User: How does the starting minibinder sit on its target, a thioesterase family protein from Cyanobacteriota?

Target: MVEQFRWFDYPVTVQPHHTDYAGIVWHGTYIAWMEEARVTYLNACGLSFADWVKAGVDLPVVDLVLKYRRSLTLGDTALVKARLTPTKGVRVVWHYDIQNAATGETCIEGTVTLAMVDFSTRRVLRRLPAPLQAVLDQMPLMR

Starting design: SSFAEIFGLKDDGVFLVPGYDDGYEHLIIRQFDPNSNDPERIEEILKTFDEAIENLKKHGKDISDVIREKERFLEYLKRRQ

Predicted structure:
Amino acid sequence: MVEQFRWFDYPVTVQPHHTDYAGIVWHGTYIAWMEEARVTYLNACGLSFADWVKAGVDLPVVDLVLKYRRSLTLGDTALVKARLTPTKGVRVVWHYDIQNAATGETCIEGTVTLAMVDFSTRRVLRRLPAPLQAVLDQMPLMR
Amino acid sequence: SSFAEIFGLKDDGVFLVPGYDDGYEHLIIRQFDPNSNDPERIEEILKTFDEAIENLKKHGKDISDVIREKERFLEYLKRRQ
């Protein structure tokens, strides 16, 4: 049976505070939406941000890439689609497709790379504690 | 507030590299841990700047912002020594 990776859908209506003075969504907003989407998705899978902290794991963002295809503007509804990729080495990688909900067109492609770090020693972890890894391994198969 | 605050990082060590490739504008954000001694990571970040500058030049785009941000990164490295 082929393992499937699922997109998580996170709809957001563009508000004035999301935009610059011309009513165009700025990059800080996309970054915040991507974080909100991944946190919401992990929570739905039973893995809260507090669970990472209690397990002594910190997940700092080390890299982020935004590719701008089309702008989103005040009054648009954005559909932030988030997908975790399989863990490779010491990195956790999230992919994002941020669409205009009305047109179905991709506006922003995003990639966020997080390191897995022991909170107390600040050393990079080669693997997560088994309970946390088990939740992440189930994410591609969840609804 | 800064981009570091948005990502739950400290107030520094975040560098923005605007670029242009494959017909699209893009933004690459690099975090550098000020307490690390990681010459491979430093080289990786410098390469990101240099490739962005090269691609922007090749397409006739303004490079002043990327140069300014690269200078900020280089100054940041001096201060942690």

Expert: The binder's second strand lies along a target strand, with E25, L27, I29 and Q31 forming backbone hydrogen bonds to target Y68, L66, L64 and V62. Binder R30 and R41 form salt bridges with target D63, while the N-terminal loop rests against target H27, I31 and P60. All structures and binding effects here are computed predictions, not measurements.

User: What happens in the opening round, with F3D, F7M and Y24D?

Expert: The design ranks worse, and its placement becomes uncertain. Binder F3 and F7 originally cover target I31, and Y24 lies against target K67 and R69. Losing these aromatic rings may leave too little packing surface.

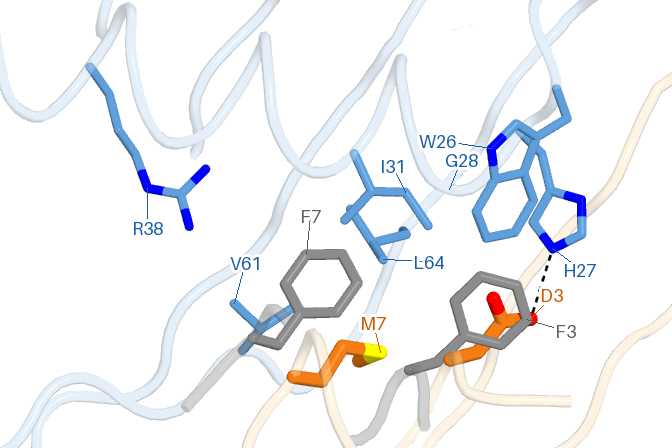
F3D and F7M near target H27, I31, V61 and L64, with old side chains gray, new ones orange and target residues blue. Throughout, dashed lines are the polar contacts of just the one model drawn; only those that persist from model to model count as bonds in the text.

User: What about R30L and Q31Y, on the pairing strand?

Expert: Predicted affinity decreases sharply. The starting residues engage target D63 and V62, but the variant has no reliable pose to show which replacement is responsible.

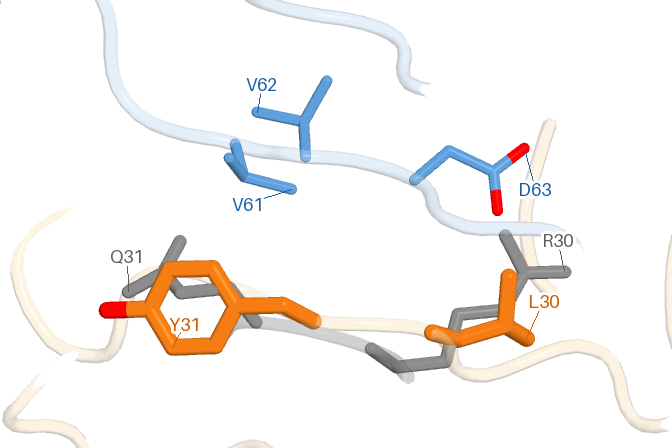
R30L and Q31Y beside target V61, V62 and D63.

User: And D22N, E25K and I29V?

Expert: The calculation strongly disfavors them and finds no dependable binding mode. Binder D22 only grazes target K67, whereas I29 packs against target I31 and L64, which a shorter valine may cover poorly. Removing negative charge near target K67 could also matter.

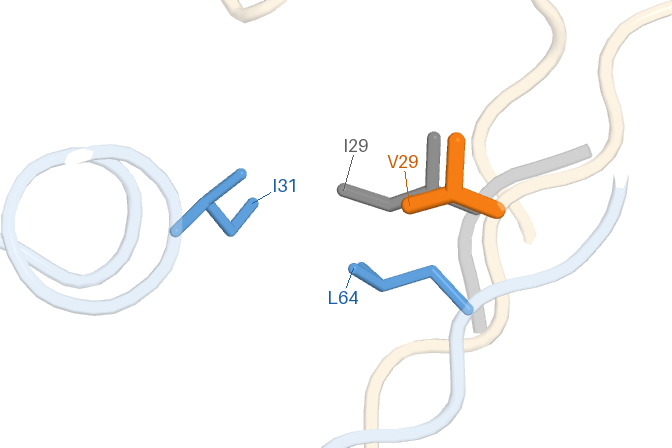
I29V beside target I31 and L64.

User: How do F7I, L9E and I28L fare?

Expert: They rank far worse, with no trustworthy pose. In the starting design, F7 contacts target I31, V61 and L64, L9 meets target P60, and I28 meets target V65. A smaller side chain and a new charge plausibly suit this nonpolar surface badly.

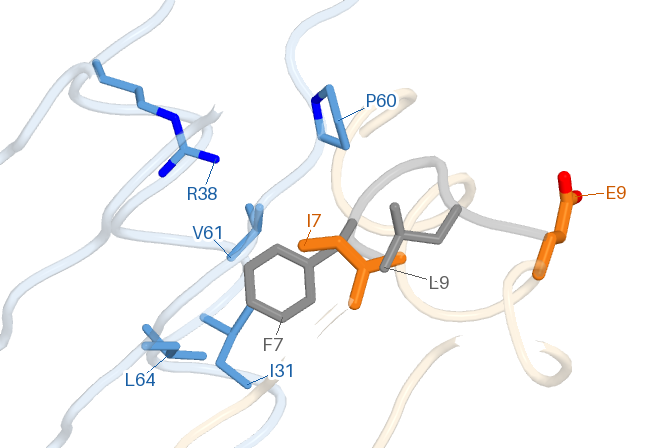
F7I and L9E near target I31, P60, V61 and L64.

User: What does R30F with Q31F do?

Expert: Predicted affinity increases, making this the current lead. Binder F31 keeps the backbone bond and packing at target V62 and extends to V61 and L64, a hydrophobic patch that probably suits phenylalanine better than glutamine. F30 still lies against target D63, giving up the salt bridge, while binder D22 gains one with target K67. Losing R30's charge therefore seems insufficient to explain round two.

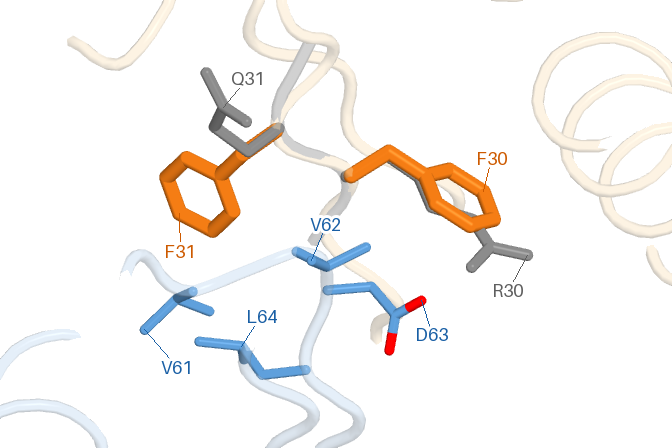
R30F and Q31F against target V61, V62, D63 and L64.

User: From there, what about F3L, E25T and I29T?

Expert: The modelled interface deteriorates severely, leaving the pose unresolved. In the current lead, F3 touches target H27, E25 pairs with target Y68, and I29 packs against target L64. Threonine may be too small and polar for that last contact.

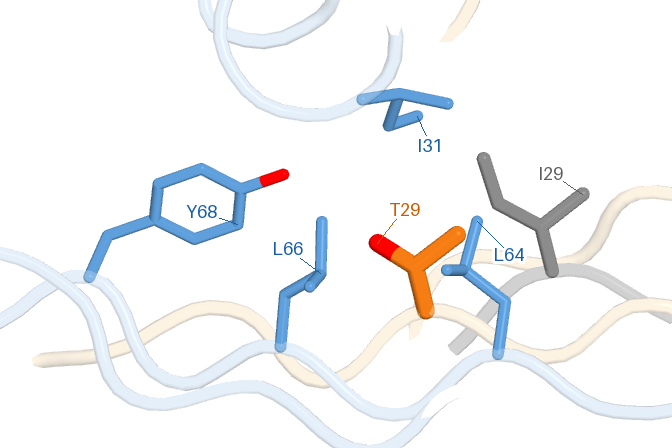
I29T near target I31, L64, L66 and Y68.

User: And L27I, I28T and P34I?

Expert: This design ranks better and becomes the current lead. Binder I27 keeps its backbone bond to target L66 and shifts its packing from target H27 to L66 and Y68. T28 preserves the contact with target V65. I34 reaches target P60 and V62, where proline had no steady contact. The added nonpolar coverage may help, though no replacement is isolated.

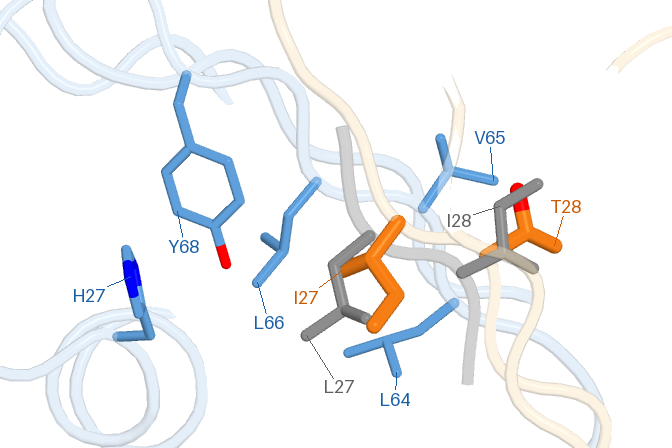
L27I and I28T near target H27, V65, L66 and Y68.

User: What follows from F3Y, I6F and E44A?

Expert: Predicted affinity is about unchanged, so the current lead stays. Binder Y3 still touches target H27, but positions 3 and 7 lose target I31, and position 6 remains unengaged. A44 removes both a salt bridge to target R91 and a like-charge clash with target D63, effects that may offset. Binder R41 also loses its salt bridge.

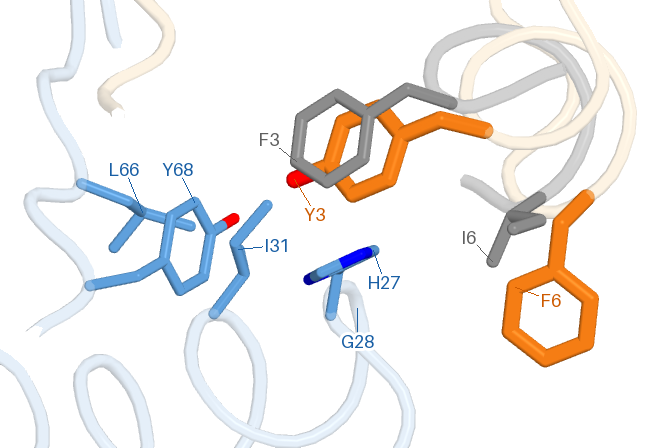
F3Y and I6F near target H27, G28 and I31.

User: How about I6H, Y24E and T28V?

Expert: The calculation disfavors them. Binder E24 gains a salt bridge to target R69 but gives up tyrosine's packing across target K67, Y68 and R69, and neighboring E25 loses its backbone bond. V28 still meets target V65, and H6 only brushes the target. The ring at 24 may be worth more than a charge pair.

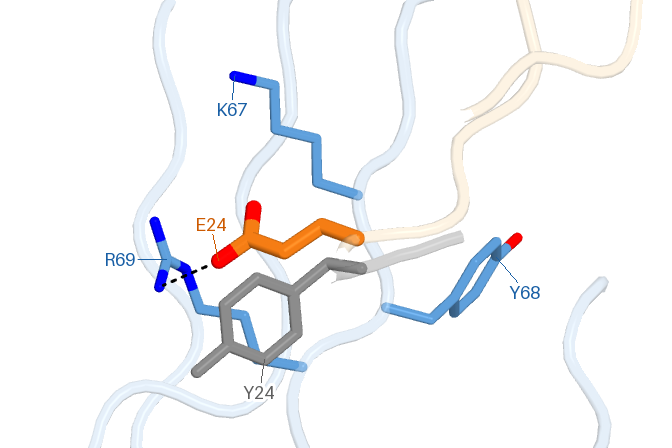
Y24E beside target K67, Y68 and R69.

User: And L16V, D33S and E44K?

Expert: The ranking hardly moves, and they are not kept. Binder positions 16 and 33 lack steady contacts before and after. K44 bridges to target D63 where E44 bridged to target R91, apparently an even trade.

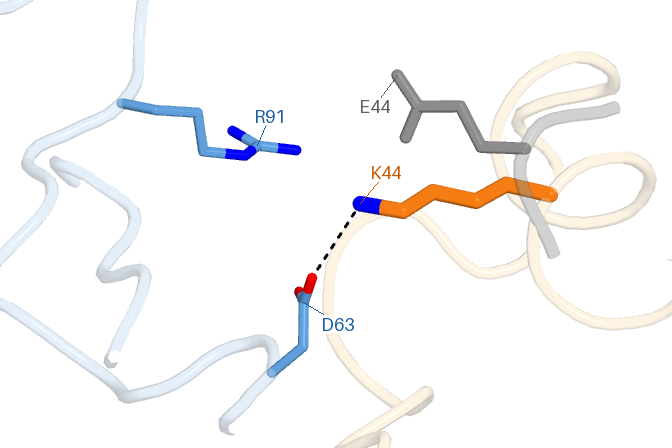
E44K with target D63 and R91.

User: What do D21F, T28Y and R41S do?

Expert: Predicted affinity falls steeply. Binder Y28 adds a hydrogen bond to target D63, and F21 drops a faint contact with target K67. S41 loses arginine's salt bridge to target D63 and hydrogen bond to the V62 backbone. The pose shifts, pulling binder F31 off target V61 and V62, and I34 off target P60. R41 may be an anchor that serine is too short to replace.

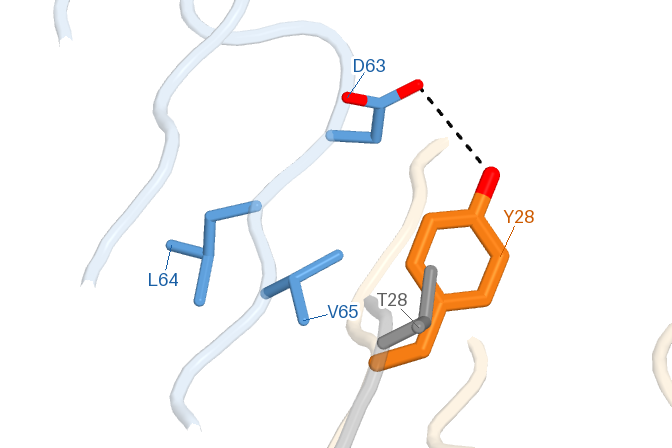
T28Y beside target D63, L64 and V65.

User: What about D21Q, I29T and E44Q?

Expert: They rank much worse, and the binder cannot be placed reliably. D21 only skims target K67 in the current lead, and other replacements of E44 are tolerated. That points, without proof, to I29T weakening the packing against target L64.

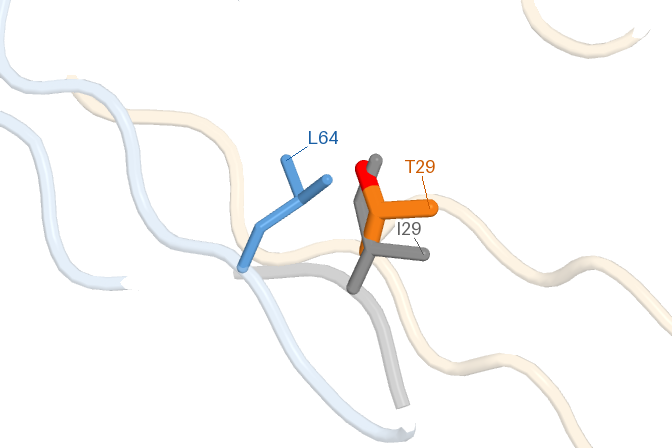
I29T beside target L64.

User: How do I6T, T28F and F31W compare?

Expert: They rank about level with the current lead, which stays. Binder T6 makes no steady contact, F28 adds target D63 to V65, and W31 trades packing on target V62 for D63 and L64, keeping V61 and the backbone bond. Bulk at 28 thus seems unlikely to explain round eleven alone.

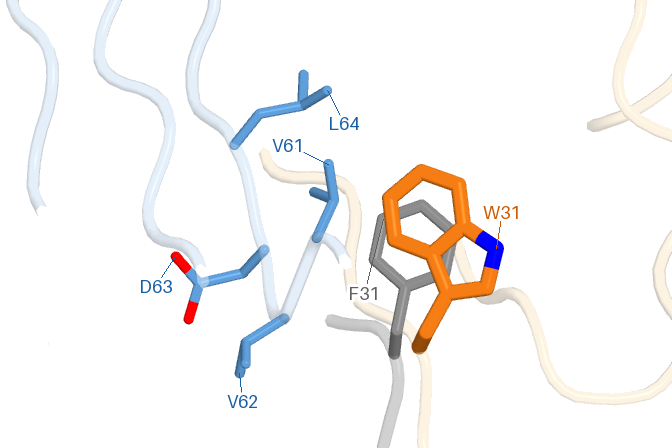
F31W against target V61, V62, D63 and L64.

User: And A4S, I6P and H26K?

Expert: The modelled interface improves, and this becomes the current lead. Binder positions 4 and 6 stay unengaged. K26 packs against target V65, whereas histidine lay against target K67. Binder D21 now packs and forms a salt bridge with that lysine, perhaps because space opens there, and F31 regains target L64.

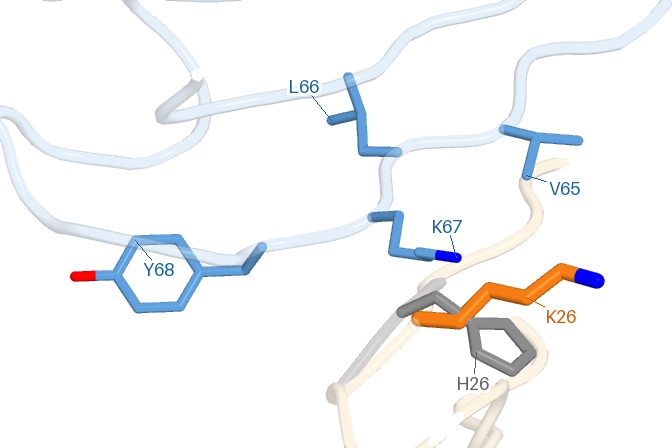
H26K near target V65, L66, K67 and Y68.

User: What happens with F3W, F30Y and F31Y?

Expert: Predicted affinity decreases. Binder position 3 remains unengaged and Y30 still meets target D63, but Y31 loses target L64. Binder R41 also stops packing against target V62, and E44 loses its bridge to target R91. A hydroxyl at 31 may fit the hydrophobic patch poorly, consistent with round two.

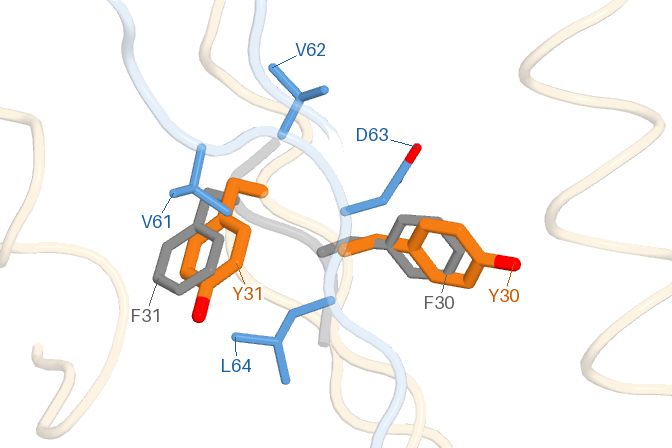
F30Y and F31Y beside target V61, V62, D63 and L64.

User: And D33N with E44K?

Expert: The calculation shows no clear preference, so the current lead stands. Binder K44 again swaps target R91 for D63, and N33 newly grazes target P60 to V62. Meanwhile binder D21, F31 and N35 lose packing against target K67, L64 and V124 respectively.

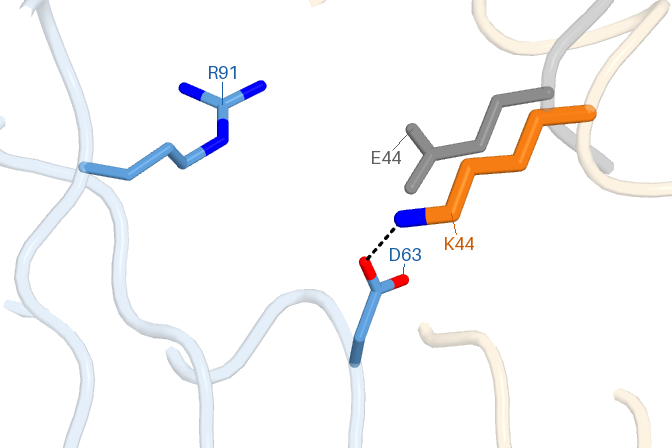
E44K near target D63 and R91.

User: Which design is best overall?

Expert: The one from round fourteen, carrying A4S, I6P, H26K, L27I, I28T, R30F, Q31F and P34I. It ranks far better than the start, with a confidently modelled interface.

Final design: SSFSEPFGLKDDGVFLVPGYDDGYEKITIFFFDINSNDPERIEEILKTFDEAIENLKKHGKDISDVIREKERFLEYLKRRQ

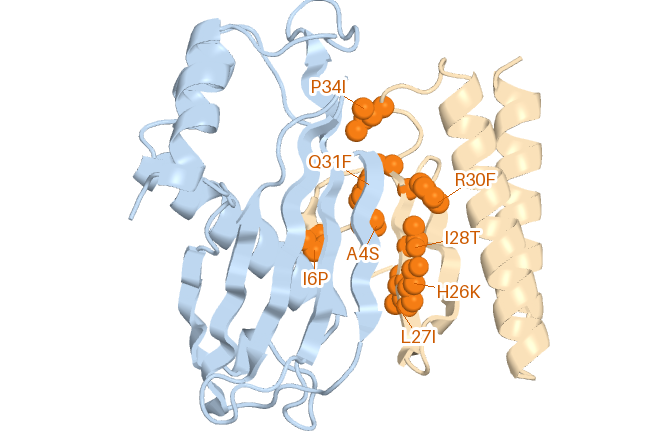
The whole final complex, with the target pale blue, the binder pale orange and side chains that differ from the start as orange spheres.

User: What does this target want from a binder?

Expert: The predictions favor a strand paired with target V62 to Y68 through the backbones of binder positions 25, 27, 29 and 31. Nonpolar side chains support it: isoleucine at 29 against target L64, phenylalanine or tryptophan at 31 near target V61, isoleucine at 34 over target P60 and V62, and F7 on target I31. Binder Y24 covers target K67 to R69, D21 pairs with target K67, and R41 holds target D63 and the V62 backbone. Positions 6, 28 and 44 look more forgiving.

The calculation disfavors designs with a smaller residue at 29, an acid at 24, tyrosine at 31 or serine at 41. Each comes alongside other replacements, so these cautions are inferences.